Q: What is the target here, and what is the binder?
Target sequence: MKHIDEPGAVAAIENARCISLTTFKKDRTAVSTPIWFNILDGKIVVTTEAEAWKTKRIANNPQVQFATCSLRGKVTGPTFHATARVLPATELPRVMAAKKRRYFTARLIQLMPSKRDQVAIEITPVR
Starting binder sequence: QVQLVESGGGLVQPGRSLRLSCAASGYSLFGDSSAWYRQAPGKQRELVASINGFGFTTYADSVKGRFTISRDNGKNTVYLQMNSLKPEDTAVYYCNVDYGEYWGQGTQVTVSS

Here is the predicted structure of the unmutated complex.
Amino acid sequence: MKHIDEPGAVAAIENARCISLTTFKKDRTAVSTPIWFNILDGKIVVTTEAEAWKTKRIANNPQVQFATCSLRGKVTGPTFHATARVLPATELPRVMAAKKRRYFTARLIQLMPSKRDQVAIEITPVR
Amino acid sequence: QVQLVESGGGLVQPGRSLRLSCAASGYSLFGDSSAWYRQAPGKQRELVASINGFGFTTYADSVKGRFTISRDNGKNTVYLQMNSLKPEDTAVYYCNVDYGEYWGQGTQVTVSS
Repeated sequence: MKHIDEPGAVAAIENARCISLTTFKKDRTAVSTPIWFNILDGKIVVTTEAEAWKTKRIANNPQVQFATCSLRGKVTGPTFHATARVLPATELPRVMAAKKRRYFTARLIQLMPSKRDQVAIEITPVR
Repeated sequence: QVQLVESGGGLVQPGRSLRLSCAASGYSLFGDSSAWYRQAPGKQRELVASINGFGFTTYADSVKGRFTISRDNGKNTVYLQMNSLKPEDTAVYYCNVDYGEYWGQGTQVTVSS
């Protein structure tokens, strides 16, 4: 386990395109998936569907892990422990705007319709 | 509530093709991982193919070059194109999204003369 306070850790996260977010099923099975992220106010934020399985897993167990990864999901750095919190709906527009600014390809994602509500999730590293 | 409905299975002769569909309701497939699994009688469920939220795919060695996973954004559907089918591909095929705990009834694929 690595701590976010180690020299260079924040810069490595800021330079990565995505993270592998690990959430846990009720039976403690780990599930890791790559996801776009932003850093806002010193915290990692992601968006996903309100009804996504990762959102349900976080609601049941807010303890998560993350690491930088390739677009194929290969972990490229140390794993950090964190807690996850689903943000109020009023925060979603700010997180979505940051996602669009950081990820130019978000325009292509917007061409793929979704009729499901999105949520923003704040990921706070332990320590 | 999320529902996943698999379809497209059937009885076919070896060497033929089938295209499986997994239609999702109550959940958008885009931005998340989707996968096809299969389970033959008396065997554990095994991963066949996956497509991650960024569109990158992986395949079991036994199906590489013969099967193709894809998604159709407009139809909220993930597909498995199965070419050059072999008797060893006989199984019930299931789709799963975001490694969720929900498993539908699946669709039977039988490859026999």

A: The target is a PPOX-class F420-dependent oxidoreductase from an Actinomycetota bacterium, and the binder is a nanobody. Nothing here has been measured in a lab: the structures are computed, and each effect is judged by how a structure prediction model scores the interface. Numbering simply counts along each chain shown.

Q: What does the binding site look like?

A: It mixes basic residues (Lys25, Lys54, Lys56, Arg57, Arg72, Arg116), acidic ones (Glu49, Glu51) and greasy or aromatic ones (Pro34, Trp53, Leu71, Met112). The starting nanobody, the first reference, is modelled touching it with all three CDR loops.

Q: Would you expect Asp32Gln/Asn52Thr/Phe56Met to loosen this binder's hold on the target?

A: Yes, it is predicted to loosen it greatly, so the reference stays. In the reference, CDR1 Asp32 pairs with target Lys54. In CDR2, the Asn52 side chain bonds to the backbone of Leu71 and touches Pro34, while Phe56 lies against Leu71 and Arg72. The variant's pose is too uncertain to read. Perhaps Thr52, shorter and without an amide, cannot replace Asn, but the three changes are not separated.

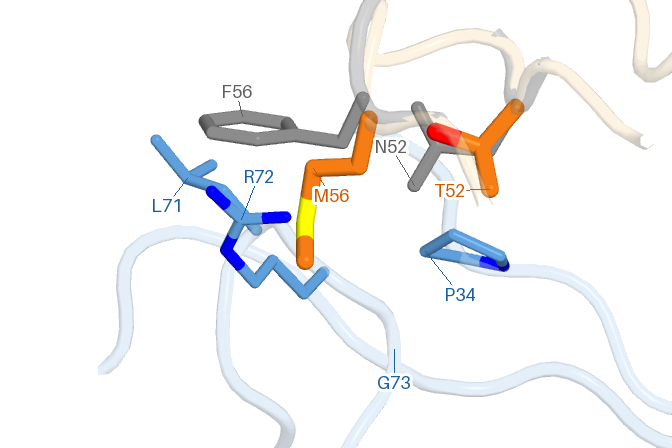
Binder changes Asn52Thr and Phe56Met near target Pro34, Leu71, Arg72 and Gly73, with old side chains gray, new ones orange and target residues blue. In every panel, a dashed line is a polar contact in that particular model; the text goes by what most predictions agree on, which may be fewer bonds.

Q: I'm deciding whether to order the Tyr27Trp/Asp32Gln/Asn52Val/Asp98Val variant. Does it bind better or worse than the reference?

A: Much worse, by prediction; the reference stays. CDR3 Asp98 has the most to lose: it forms salt bridges with target Lys54 and Arg57 and hydrogen bonds around Trp53 and Lys54. Tyr27, in CDR1, rests on Glu51 and Ala52. No reliable pose shows what replaces these contacts. A likely factor is that Val98 has no charge to offer the basic residues, though four changes came together.

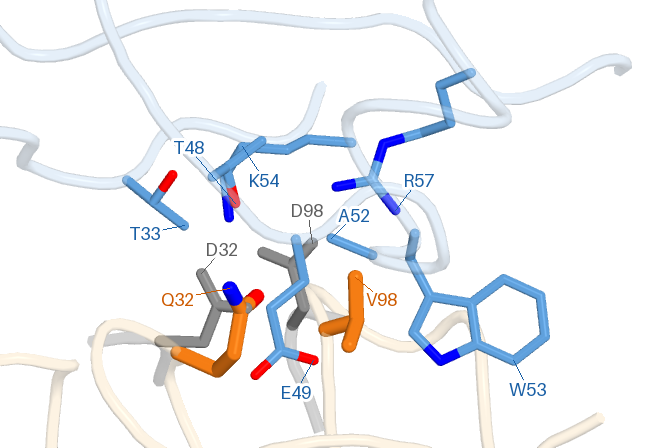
Binder changes Asp98Val and Asp32Gln, laid onto the earlier pose, near target Thr33, Thr48, Glu49, Ala52, Trp53, Lys54 and Arg57.

Q: Relative to the reference, would Tyr27Trp/Glu101Asp be expected to raise or lower binding?

A: Raise it, most likely, and this variant becomes the reference. Trp27 now covers target Ala52, Trp53 and Lys56, where Tyr27 met Glu51 and Ala52. CDR3 residue 101, formerly in slight contact with Lys25 and Trp53, gains a salt bridge to Lys25 as Asp. Ser28 loses its packing on Glu49. The larger aromatic surface of Trp27 may help, but the two changes cannot be credited separately.

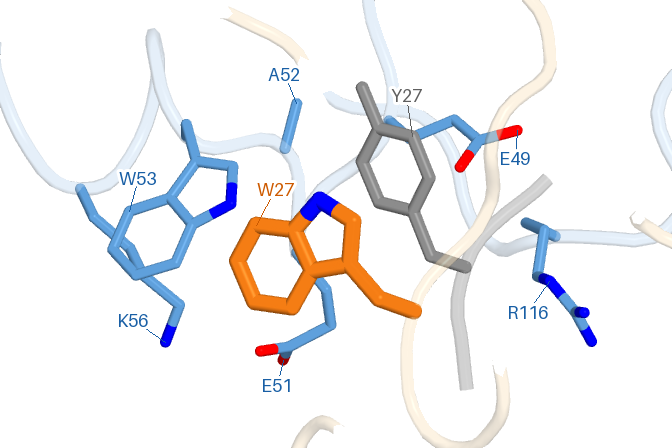
Binder change Tyr27Trp near target Glu49, Glu51, Ala52, Trp53, Lys56 and Arg116.

Q: What is the expected affinity change for the Phe30Tyr/Asp32Ser/Ser34Val variant?

A: An increase, and all three CDR1 changes carry forward. Phe30 only grazes target Glu49. Tyr30 packs on Thr48, Glu49, Met112 and Ser114, and its side chain bonds to the backbone of Met112. Ser32 gives up the Lys54 salt bridge, and residue 34 has no steady contact either way. Elsewhere, the backbones of Thr57, Asn73 and Gly74 gain hydrogen bonds to Arg72 or Arg116, while Asn52 loses its packing on Pro34. Tyr's added hydroxyl plausibly helps, though the trio was tested as one.

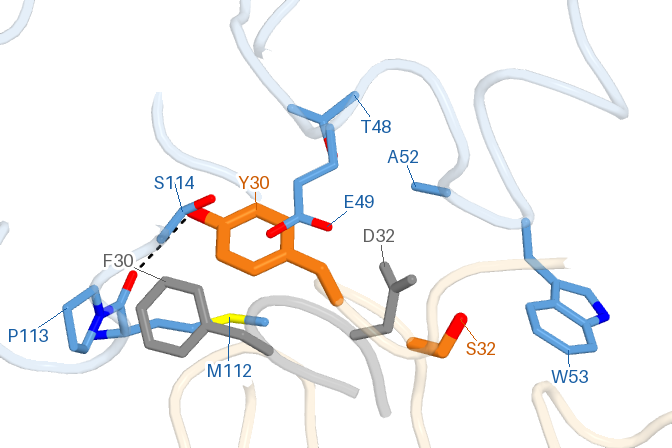
Binder changes Phe30Tyr and Asp32Ser near target Thr48, Glu49, Ala52, Trp53, Met112, Pro113 and Ser114.

Q: If Tyr30Phe/Ser33Lys/Asn52Ala were adopted, would it be worth keeping for binding purposes?

A: No, binding is predicted to decline sharply, and the reference stands. Tyr30 has the contacts just described, Ser33 lightly meets target Thr33, and Asn52 still bonds to the Leu71 backbone. The new arrangement cannot be modelled with confidence. Phe30 and Ala52 both lack the polar group that made those bonds, which may contribute; Lys33's share is unknown.

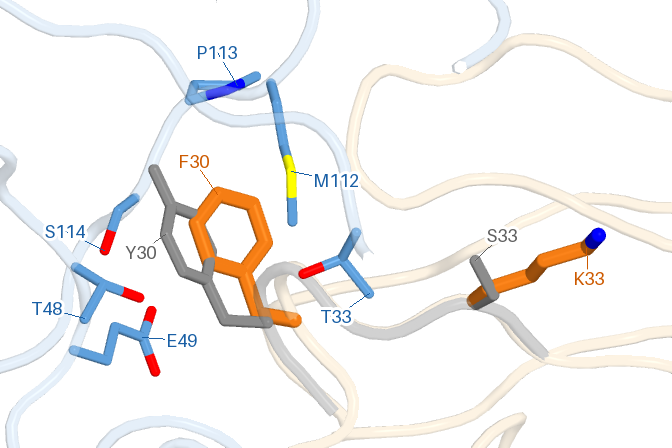
Binder changes Tyr30Phe and Ser33Lys, laid onto the earlier pose, near target Thr33, Thr48, Glu49, Met112, Pro113 and Ser114.

Q: True or false: relative to the reference, Gly53Ser/Asp98Tyr would favor binding to the target.

A: False; it is predicted to disfavor binding strongly, so neither change is kept. Asp98 now packs on target Val31 and holds a salt bridge with Arg57, while Gly53 in CDR2 lightly meets Met112. The variant gives no dependable contacts to compare. Tyr98 cannot supply Asp's negative charge, a plausible reason, but Ser53 may also matter.

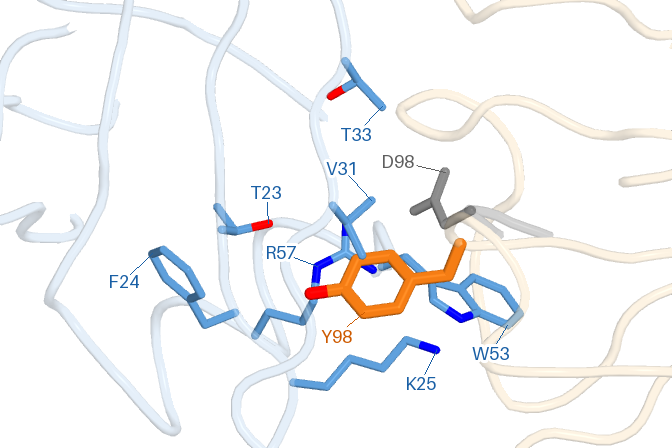
Binder change Asp98Tyr, laid onto the earlier pose, near target Thr23, Phe24, Lys25, Val31, Thr33, Trp53 and Arg57.

Q: Would you expect Val97Ile to loosen this binder's hold on the target?

A: Yes, it is predicted to loosen it, and Val97 stays. This CDR3 residue packs on target Trp53 both before and after, and Tyr102 even gains packing there. The contacts therefore don't explain the loss. Ile's extra bulk may fit less well, but that is only a guess.

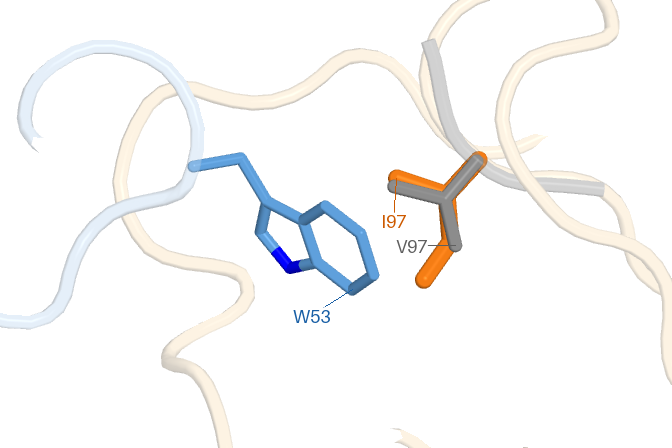
Binder change Val97Ile near target Trp53.

Q: I'm deciding whether to order the Tyr99Asp variant. Does it bind better or worse than the reference?

A: Better, by prediction, and Asp99 joins the reference. Tyr99, in CDR3, has only a slight contact with target Lys25; with Asp, the residue's backbone forms a hydrogen bond to that lysine. A negative charge near a basic residue is a reasonable explanation, and here a single change accounts for the gain.

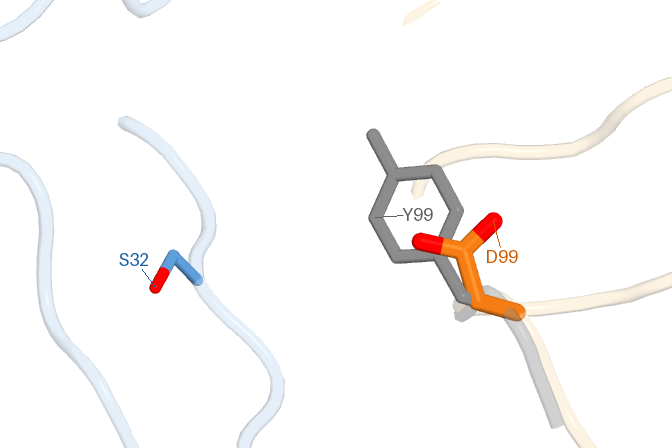
Binder change Tyr99Asp near target Ser32.

Q: Relative to the reference, would Leu29Ile/Ser33Glu/Gly55Leu/Asp101Glu be expected to raise or lower binding?

A: Raise it, most likely, so all four changes carry forward. Yet the new contacts are modest. Ile29 touches target Trp53 less than Leu29 did, Glu33 still only brushes Thr33, and Leu55 gains a slight contact with Leu111. Glu101 loses the Lys25 salt bridge but also moves out of Asp101's unfavorable closeness to target Asp27. Asp98 gains packing on Trp53, while Ala24 loses its own. Easing the repulsion from Asp27 may help; the contacts don't settle which change matters.

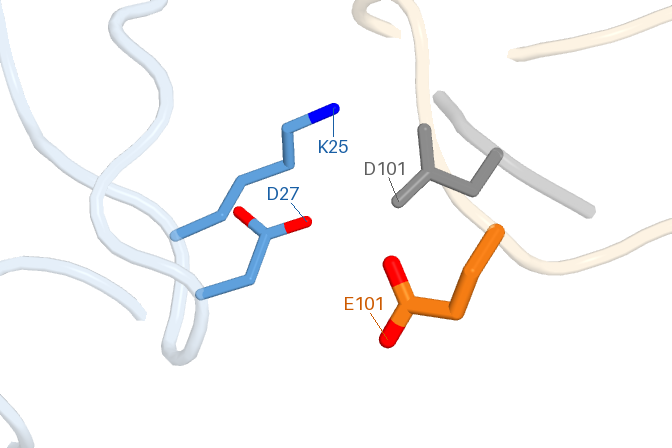
Binder change Asp101Glu near target Lys25 and Asp27.

Q: What is the expected affinity change for the Ser28His/Gly31Asp/Asn52Trp/Asp98Trp variant?

A: A large decrease; the reference is unchanged. In CDR1, Ser28 bonds to target Glu49 and, through its backbone, to Glu51 and Trp53, while Gly31's backbone bonds to Lys54. Asn52 holds the Leu71 backbone, and Asp98 pairs with Arg57. The replacement contacts can't be trusted. Trp98's missing charge is one plausible cause among four changes.

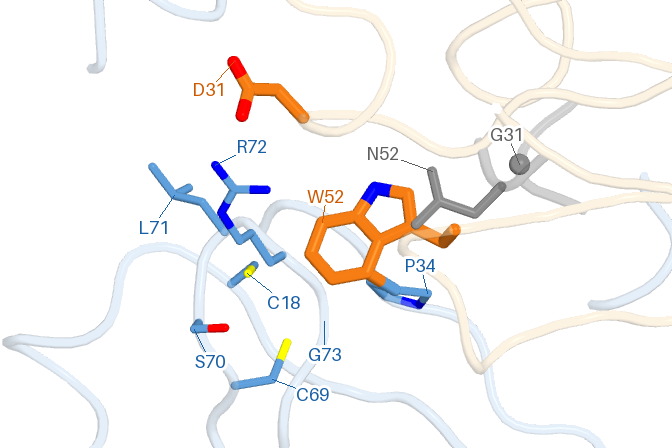
Binder changes Asn52Trp and Gly31Asp near target Cys18, Pro34, Cys69, Ser70, Leu71, Arg72 and Gly73.

Q: If Ile29Val/Tyr30Arg/Gly31Leu/Gly53Val were adopted, would it be worth keeping for binding purposes?

A: No, a steep decline is predicted, and none is kept. Tyr30's packing and its bond to the Met112 backbone are at stake, as is Gly31's backbone bond to Lys54; Ile29 and Gly53 contribute only light contacts. What the variant does instead is unclear. Arg30 lacks an aromatic ring, which may hurt, but the effects can't be divided.

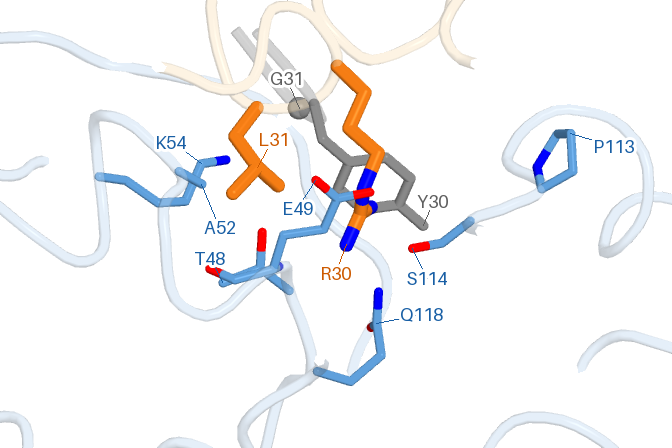
Binder changes Tyr30Arg and Gly31Leu, laid onto the earlier pose, near target Thr48, Glu49, Ala52, Lys54, Pro113, Ser114 and Gln118.

Q: True or false: relative to the reference, Ser28Arg/Asn52Ser would favor binding to the target.

A: False; it is predicted to disfavor binding, and the reference stays. Arg28 does gain a salt bridge with target Glu49 and keeps the backbone bonds to Glu51 and Trp53, but it also sits close to Arg116. Ser52 loses Asn52's bond to the Leu71 backbone. Tyr30 loses its Met112 contacts, and Thr57 its backbone bond to Arg72. Repulsion between the two arginines may offset the new salt bridge, though Ser52 could be equally to blame.

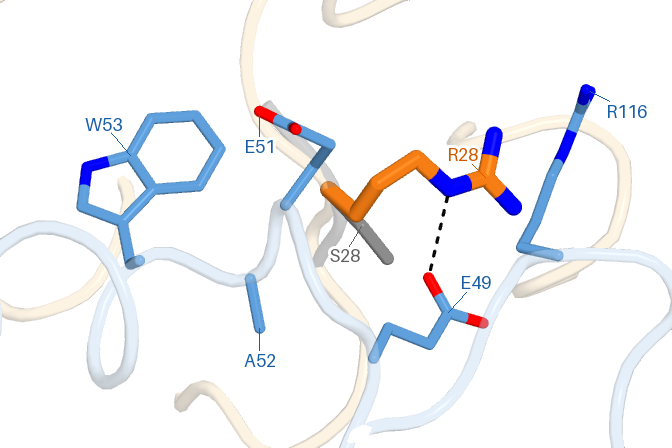
Binder change Ser28Arg near target Glu49, Glu51, Ala52, Trp53 and Arg116.

Q: Would you expect Gly53Leu/Phe56Trp to loosen this binder's hold on the target?

A: Yes, considerably, according to the prediction, so both CDR2 positions stay as they were. Gly53 lightly touches target Met112, and Phe56 packs on Leu71 and Arg72. The variant's contacts are not reliably resolved. Both new side chains are larger, so crowding is possible, but neither change is isolated.

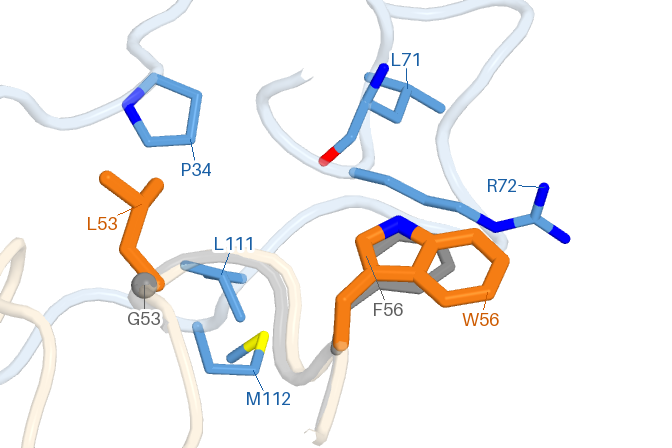
Binder changes Phe56Trp and Gly53Leu near target Pro34, Leu71, Arg72, Leu111 and Met112.

Q: I'm deciding whether to order the Gly31Arg/Thr57Ser variant. Does it bind better or worse than the reference?

A: Much worse, by prediction; neither change is kept. The backbones of Gly31 and Thr57 bond to target Lys54 and Arg72, respectively. Whether those bonds survive can't be told from so uncertain a model. Arg31 would put a positive charge near Lys54, a likely handicap, but Ser57 came with it.

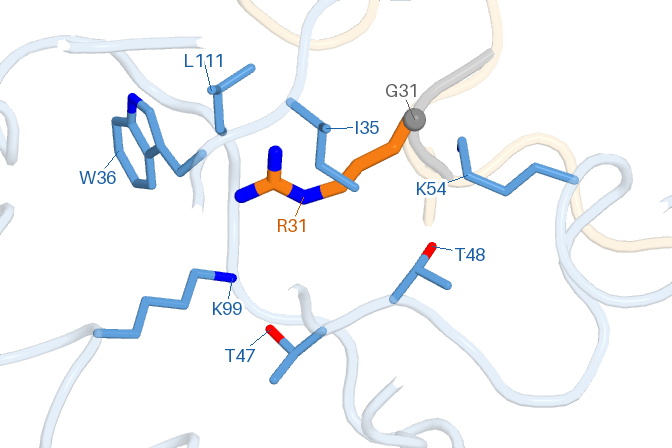
Binder change Gly31Arg near target Ile35, Trp36, Thr47, Thr48, Lys54, Lys99 and Leu111.

Q: Relative to the reference, would Tyr30Lys/Glu33Asp/Val97Thr/Asp98Thr be expected to raise or lower binding?

A: Lower it, most likely by a wide margin, so the reference holds. Here the new contacts can be read. Lys30 keeps only target Glu49, Asp33 merely grazes Pro34, Thr97 loses Trp53, and Thr98 loses the Arg57 salt bridge. Asp99 picks up a salt bridge to Arg57, but Trp27, Ser28 and Gly31 each lose a contact. Losing Tyr30's ring and Asp98's charge together probably outweighs that gain.

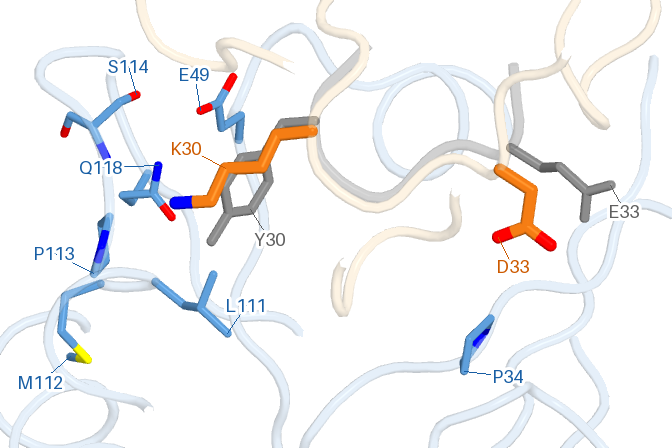
Binder changes Tyr30Lys and Glu33Asp near target Pro34, Glu49, Leu111, Met112, Pro113, Ser114 and Gln118.

Q: What is the expected affinity change for the Thr57Ile/Val97Thr variant?

A: A large decrease, and the reference stays. Ile57 loses the backbone bond to target Arg72, and Thr97 loses its packing on Trp53. Bonds from Ser28 to Trp53, Tyr30 to Met112 and Gly31 to Lys54 also vanish. Glu101 packs on Lys25 but comes close to Asp27. Thr97 is more polar than Val and may suit Trp53 less, though Ile57 shares the uncertainty.

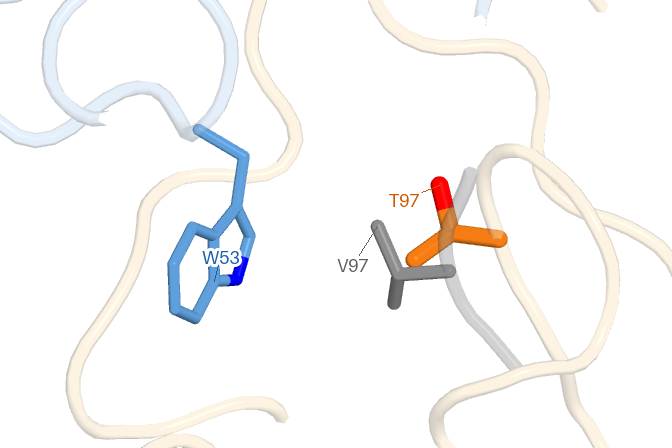
Binder change Val97Thr near target Trp53.

Q: If Ser28Asn/Phe56Glu/Val97Ile were adopted, would it be worth keeping for binding purposes?

A: No, binding is predicted to decline severely, and the reference is retained. Ser28's bonds to target Glu49, Glu51 and Trp53, Phe56's packing on Leu71 and Arg72, and Val97's on Trp53 are all put at risk, with no firm pose to show the result. Val97Ile alone was already predicted to weaken binding, but less severely. Glu56, charged and without a ring, seems poorly suited to Leu71.

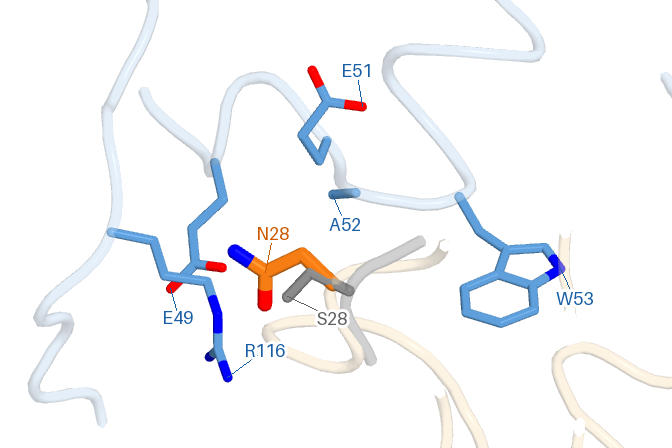
Binder change Ser28Asn, laid onto the earlier pose, near target Glu49, Glu51, Ala52, Trp53 and Arg116.

Q: Which design is the overall best?

A: The reference that took in Leu29Ile/Ser33Glu/Gly55Leu/Asp101Glu, on top of the earlier gains. It is predicted to bind far better than the starting nanobody.
Final binder sequence: QVQLVESGGGLVQPGRSLRLSCAASGWSIYGSEVAWYRQAPGKQRELVASINGFLFTTYADSVKGRFTISRDNGKNTVYLQMNSLKPEDTAVYYCNVDDGEYWGQGTQVTVSS

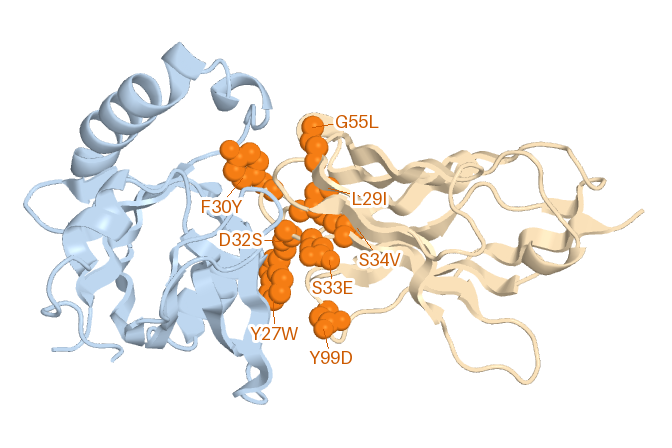
The whole final complex, with the target pale blue, the binder pale orange and the side chains that differ from the start shown as orange spheres.

Q: So what does this target want from a binder?

A: The predictions favor an aromatic residue with a hydroxyl at position 30, where Tyr reaches target Met112, and a broad aromatic at 27 beside Trp53 and Lys56. They favor Asn at 52 for the Leu71 backbone, Phe at 56 against Leu71 and Arg72, and acidic residues at 98 and 99, near Arg57 and Lys25. Val suits 97, against Trp53: Ile alone is predicted to be worse.

They advise against uncharged replacements at 98 and against swapping out Asn52, Phe56, Gly31 or Gly53, although most of those losses came in combinations. Extra positive charge near Lys54 or Arg116 also looks risky. A new salt bridge is no guarantee: Arg28 gained one in a weaker variant, while Ser32 and Glu101 each gave one up in stronger ones. Only Val97Ile and Tyr99Asp were tested alone, so the other lessons are more tentative.